# Nanobody design against a STAS domain

The target is a STAS domain-containing protein from Chromobacteriaceae.

Target sequence: MARARKKSDAQHSAPAALSTTPFQLTLSGEQTIYQAAELHQQLTEALGKHTAIQLELSCVSELDCAIAQVLIWLRGEAGARGVALEFIAPSQPVQDFIRLIGLQPLLPLEELAHGS

Starting nanobody, numbered sequentially along the chain: QVQLVESGGGSVQAGGSLRLSCAASGVTGSINMMGWFRQAPGKQREFVAAILVRSGEIYYADSVKGRFTITRDNAKNTMYLQMDSLKPEDTAVYYCNAFSFDSSGLPGMYWGQGTQVTVSS

Computed backbone of the complex, before any changes:
Amino acid sequence: MARARKKSDAQHSAPAALSTTPFQLTLSGEQTIYQAAELHQQLTEALGKHTAIQLELSCVSELDCAIAQVLIWLRGEAGARGVALEFIAPSQPVQDFIRLIGLQPLLPLEELAHGS
Amino acid sequence: QVQLVESGGGSVQAGGSLRLSCAASGVTGSINMMGWFRQAPGKQREFVAAILVRSGEIYYADSVKGRFTITRDNAKNTMYLQMDSLKPEDTAVYYCNAFSFDSSGLPGMYWGQGTQVTVSS
């Protein structure tokens, strides 16, 4: 009955009953370094419990480099775990900041605003 | 405390090749992304290429797709940019960039000093 965990493969997330309901999170207001630790923790927990994450950005009034790093981290980590990730309705301040720091290829949020 | 050191810049004729290297040291946490940006005189710094370390996903600016190849040596925390079919418009200072969280979970963005690439026609 008890199976010794002798496998070399790390599949520790597969048998955990992952929810197929997307984890939905709405960010609003200023999203800066002061929010980064809580956001990172919240998304880390979601990555362990869900097969999809939807991050709604329409009410974000400010973005800084710390939160941009959290978003890039989220994209890479979701990709490594096979978690579907969607950024929804990025506000103009979000789009402007990503353009300012030159990271549109990693976070192509303007493309979503144009409906391409 | 992450330090990034670029090498491999230089001068080359149009159509030639160069290979840039970026070695990361002082890493106490995890690197999330390593990438390259470039800045030509009088222009804004622009994205060139990046690797998301955990997923292995690679991104290129449209202007370099098919000509530049980014790779990473996981064991050495070293990233490379192979630049083929170089054009005069590729002339710029090339900067290595990394995003990481340190051991206490604080995010950080790091830049190298830059290496000059000059492509003559």

Every structure and outcome below is a computed prediction, not a measurement.

## 1. N32T, S55K and P107E

In the binder, N32 (CDR1) rests on target W73, S55 (CDR2) on G76 and G79, and P107 (CDR3) on A66 and Q69. With these mutations, the predicted hold on the target loosens greatly.

No reliable complex emerges. Two new charges at uncharged contact sites may be costly, but no single mutation can be blamed.

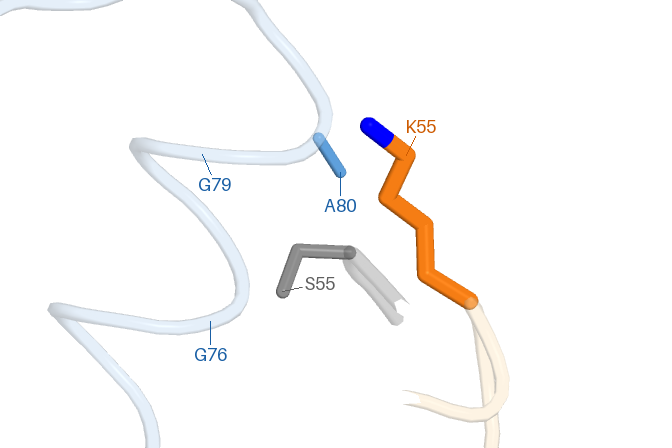
S55K beside target G76, G79 and A80, with the old side chain gray, the new one orange and target residues blue. The close-ups each come from a single predicted structure, whose polar contacts are dashed; the text follows the consensus of the predictions, so the two can differ.

## 2. A50Y

Binder A50, in CDR2, lies against target L106. Of the parent sequence and the A50Y variant, the better predicted binder is the parent.

The tyrosine keeps that contact and hydrogen-bonds to target Q69, but binder M33, R54 and S55 each lose a contact. The ring probably crowds its neighbours, costing more than the bond repays.

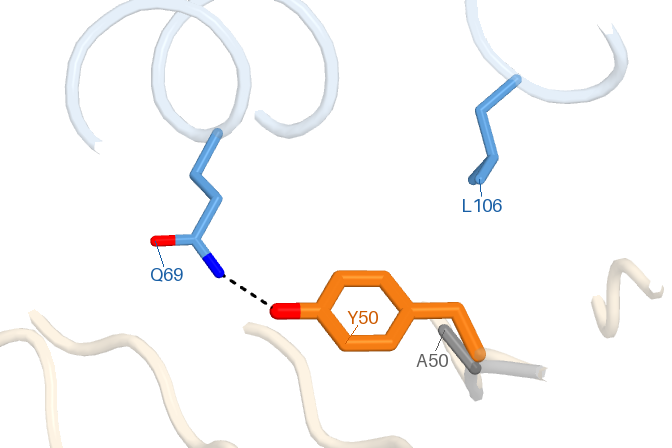
A50Y with target Q69 and L106, the old binder laid onto the new pose.

## 3. F101I

Binder F101, in CDR3, sits against target H40 and W73. F101I leaves the nanobody a stronger binder in the prediction.

Isoleucine keeps both contacts and adds target V70, so its compact, branched shape seems to fit this helical surface better than a flat ring. The variant becomes the parent sequence.

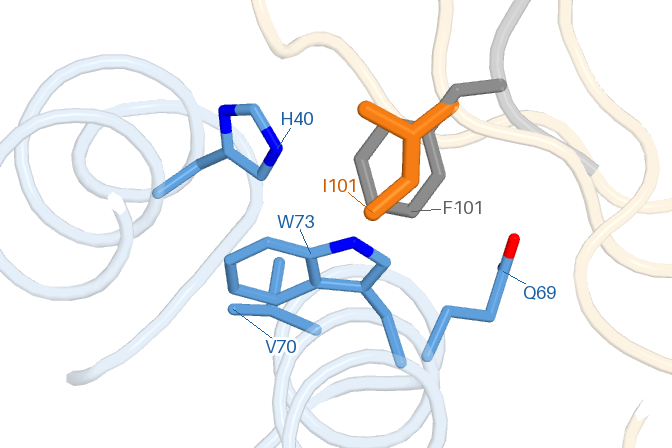
F101I among target H40, Q69, V70 and W73.

## 4. M109S

Binder M109, in CDR3, only grazes target C65 and Q69. Evaluated against the parent sequence, M109S gives a tighter predicted binder.

Serine just brushes Q69, while binder framework residue F47 gains a contact with target L103. Removing a long, underused side chain may let the framework settle closer. M109S is carried forward alongside F101I.

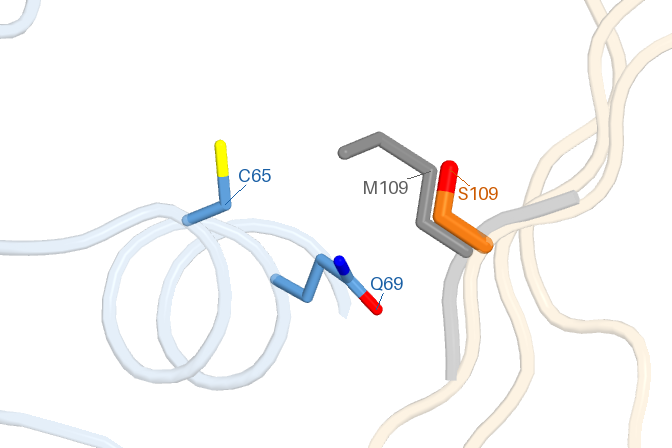
M109S near target C65 and Q69.

## 5. L52P

Binder L52, in CDR2, leans on target R75 and G76. L52P is predicted to make the binder far looser than the parent sequence.

The pose shifts and proline meets target L106 instead. The framework picks up target L100 and I101, but binder F47 leaves P105 and S55 leaves G76. Proline lacks leucine's reach and may also distort the CDR2 backbone.

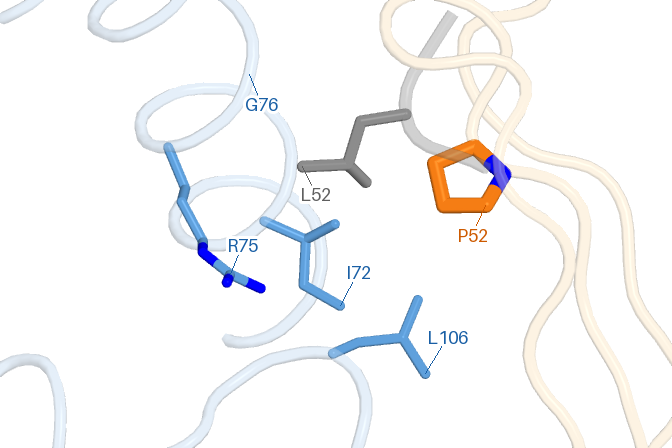
L52P with target I72, R75, G76 and L106.

## 6. R54H, I101V and S109P

Binder R54, in CDR2, forms a salt bridge with target E77, touches A80 and lies near the like charge of R81. Binder I101 contacts H40, V70 and W73, and S109 brushes Q69. In this mutant, predicted binding is sharply diminished.

In a shifted pose, histidine makes only a hydrogen bond to E77, valine retains only H40, and proline contacts C65, A66 and Q69. The lost salt bridge and thinner packing are both plausible causes.

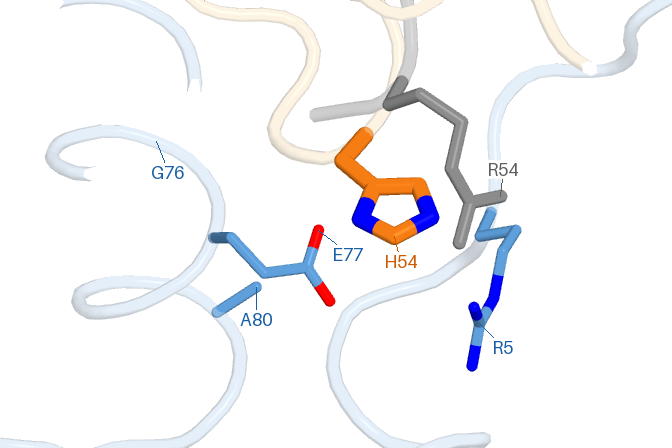
R54H with target R5, G76, E77 and A80.

## 7. N32R

Binder N32 rests on target W73. With N32R, the modelled hold on the target is essentially unchanged.

Arginine only skims W73 and E77. The pose moves, trading binder L52's contacts with R75 and G76 for framework contacts with target L100 and I101. These changes may cancel, and the parent sequence stays.

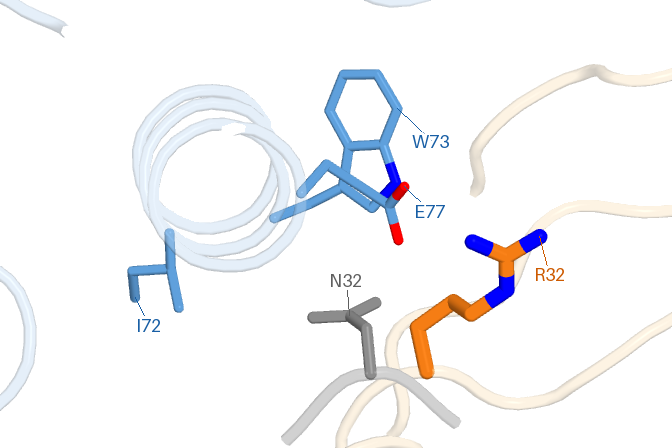
N32R near target I72, W73 and E77.

## 8. L52W

Binder L52 contacts target R75 and G76. Between the parent sequence and the L52W variant, the prediction favors the parent by a wide margin.

Tryptophan reaches target I72 and G76, while binder M33 loses I72 and F47 loses L103. The large ring appears to displace useful packing. Together with L52P, this suggests that the site needs leucine's size and shape.

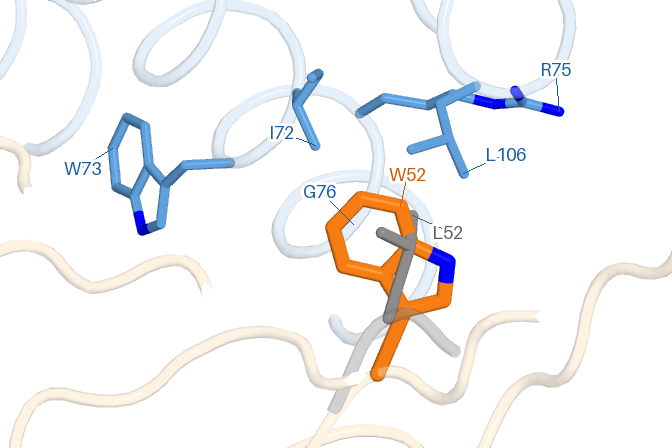
L52W among target I72, W73, R75, G76 and L106.

## 9. M33I

Binder M33, in CDR1, packs against target I72 and L106. M33I leaves a weaker predicted binder.

Isoleucine touches Q69 and I72 but not L106. The framework gains target L100 and I101, while binder L52, R54 and S55 each shed a contact. The shorter, branched side chain may be unable to reach the target's L106.

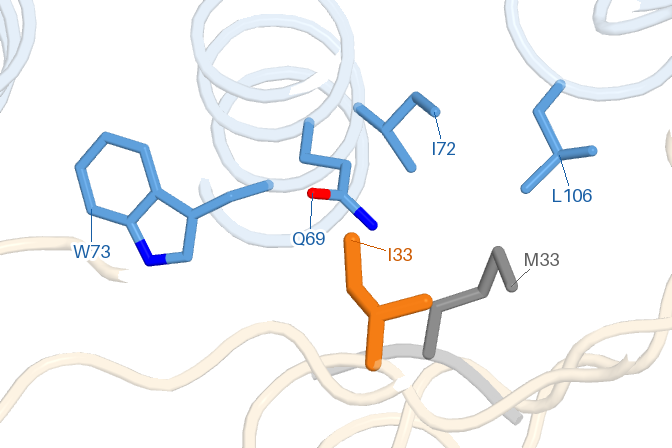
M33I with target Q69, I72, W73 and L106.

## 10. L52S, S104K and P107L

Binder L52 lies on target R75 and G76. In CDR3, S104 grazes target A37, and P107 contacts A36, A66 and Q69. This variant is computed to bind far more loosely than the parent sequence.

Its placement on the target is too uncertain to read. Losing leucine 52 fits the earlier pattern, though either CDR3 mutation could contribute.

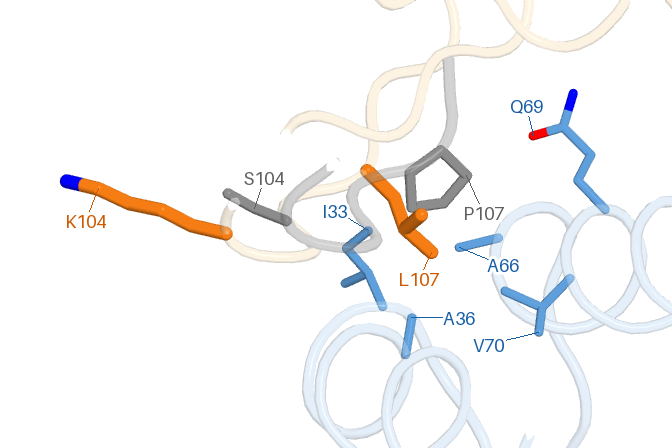
P107L and S104K with target I33, A36, A66, Q69 and V70.

## 11. E57N, I101L and G108N

Binder E57, in CDR2, lightly touches target R75, G76 and G79. Binder I101 contacts H40, V70 and W73, and the backbone of G108 hydrogen-bonds to Q69. These mutations likely make a looser binder, according to the prediction.

Neither asparagine finds a lasting contact, leucine misses H40, and binder N32 and M33 lose their packing. Glycine may permit a backbone shape that presents the hydrogen bond, but its role is not isolated here.

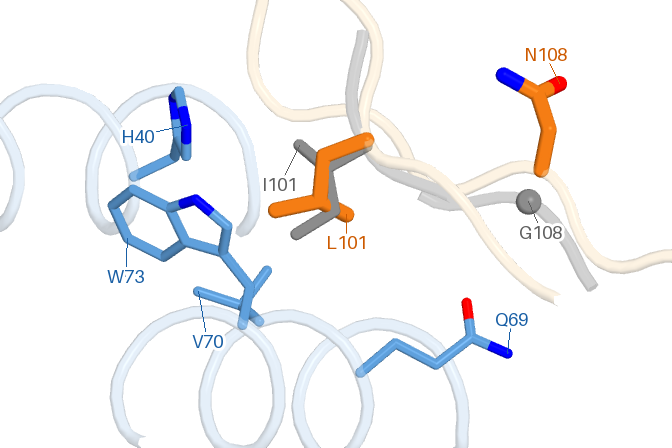
I101L and G108N near target H40, Q69, V70 and W73.

## 12. S55R, Y59F and F99L

Binder S55 touches target G76 and G79. Y59, in CDR2, hydrogen-bonds to target R75 and contacts P105 and L106, while F99, in CDR3, covers Q69, I72 and L103. The mutant shows greatly diminished binding in the model.

Arginine lies on G79 and A80. Phenylalanine still packs but has no hydroxyl for R75, and leucine keeps only Q69. Binder G108 also loses its hydrogen bond, so several losses probably add up.

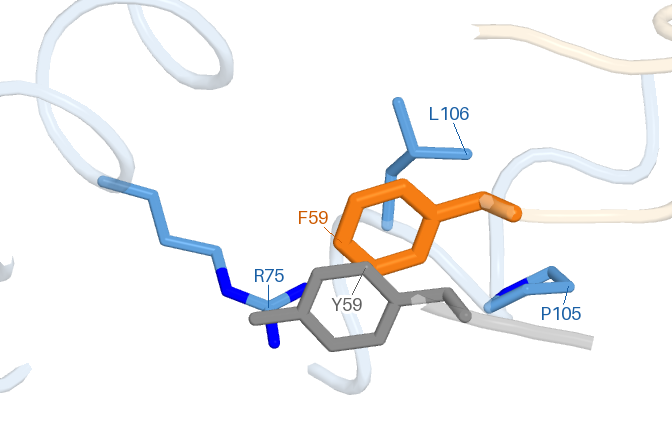
Y59F beside target R75, P105 and L106.

## 13. S55I

Binder S55 sits on target G76 and G79. With S55I, the predicted hold loosens.

Isoleucine keeps both contacts and adds A80, and binder E57 gains a salt bridge with target R75. These contacts do not explain the decline, though a small side chain may simply suit this glycine-lined surface.

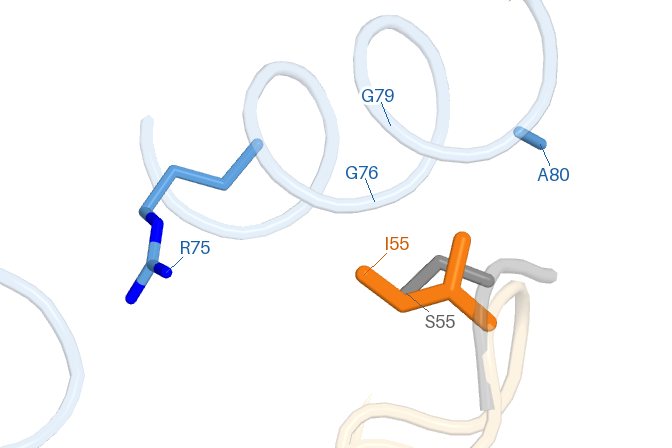
S55I against target R75, G76, G79 and A80.

## 14. A50K, Y59H and G108T

Binder A50 touches target L106, Y59 engages R75, P105 and L106, and G108 hydrogen-bonds to Q69. Of the parent sequence and this variant, the parent is expected to bind much better.

The model finds no dependable binding arrangement. Lysine beside a hydrophobic leucine is one suspect, but both hydrogen-bonding positions change too.

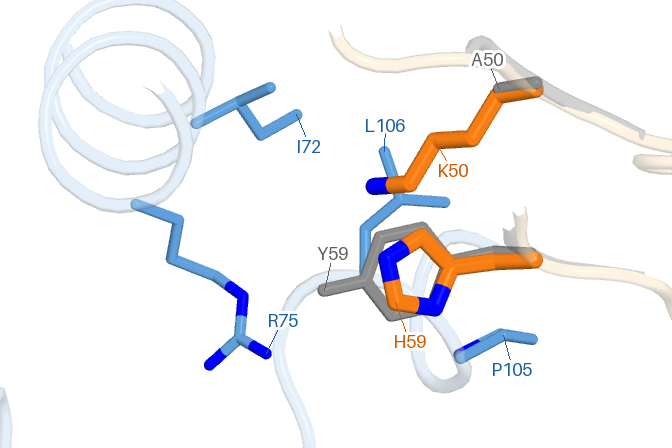
Y59H and A50K with target I72, R75, P105 and L106, the variant laid onto the earlier design's pose.

## 15. N32S

Binder N32 contacts target W73. N32S leaves an about equally good predicted binder.

Serine makes only a glancing contact with W73. As with arginine, loosening this contact costs little, suggesting that it bears little load. The parent sequence is retained.

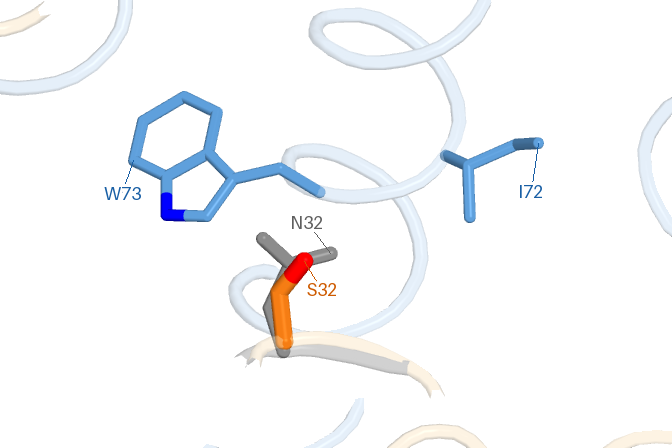
N32S near target I72 and W73.

## 16. N32D, M33F and L106R

Binder N32 rests on target W73, and M33 on target I72 and L106. The binder's own L106, in CDR3, has no consistent partner. Evaluated together, the mutations give a tighter predicted binder than the parent sequence.

Aspartate keeps W73, phenylalanine keeps target L106, and arginine reaches A37. The pose shifts, drawing binder L52 off R75 and G76 and bringing the framework onto target L100 and I101. Those framework contacts also appear in weaker variants, so they alone cannot explain the gain. No mutation earns individual credit, and all three are kept.

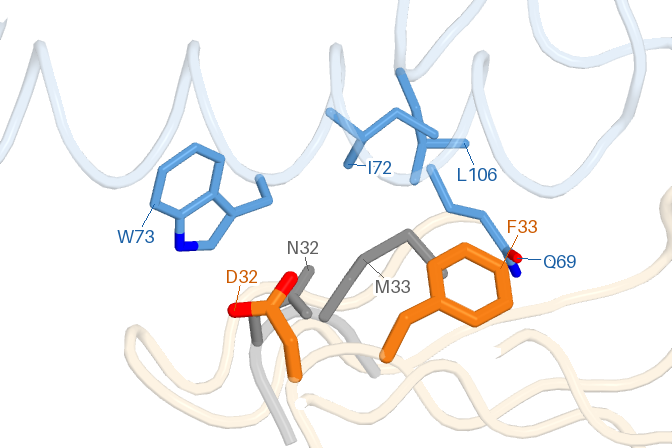
M33F and N32D with target Q69, I72, W73 and L106.

## The resulting design

The best design carries N32D, M33F, F101I, L106R and M109S. Its interface is modelled with confidence, and it is predicted to bind far better than the starting nanobody.

Final sequence: QVQLVESGGGSVQAGGSLRLSCAASGVTGSIDFMGWFRQAPGKQREFVAAILVRSGEIYYADSVKGRFTITRDNAKNTMYLQMDSLKPEDTAVYYCNAFSIDSSGRPGSYWGQGTQVTVSS

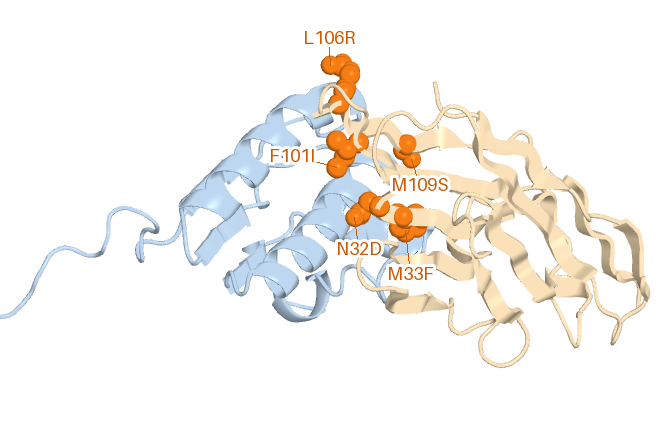
The whole final complex, with the target pale blue, the binder pale orange and side chains that differ from the start as orange spheres.

## What this target wants

The predictions favor hydrophobic packing at two target regions. On the helices, binder I101 meets H40 and W73, F99 meets Q69 and V70, and P107 meets A36, A37 and H40. Target residues 100 to 106 receive binder F33, F37, Q44, F47, L52 and Y59, with F47 adding a backbone hydrogen bond to target I101. The polar anchors are binder R54, paired with target E77, and N97 and S109, both hydrogen-bonded to Q69.

Single mutations favor isoleucine over phenylalanine at binder position 101, serine over methionine at 109, leucine at 52, and small residues at 50 and 55. Position 32 accepts varied polar side chains, while 33 seems to need a hydrophobic one that reaches target L106. The case for keeping binder R54, Y59, F99, P107 and G108 is less certain, resting on combined mutations.

The predictions argue against proline or tryptophan at 52, tyrosine at 50, and isoleucine at 33 or 55. A new contact is a poor reason to keep a mutation when it disturbs the packing around it.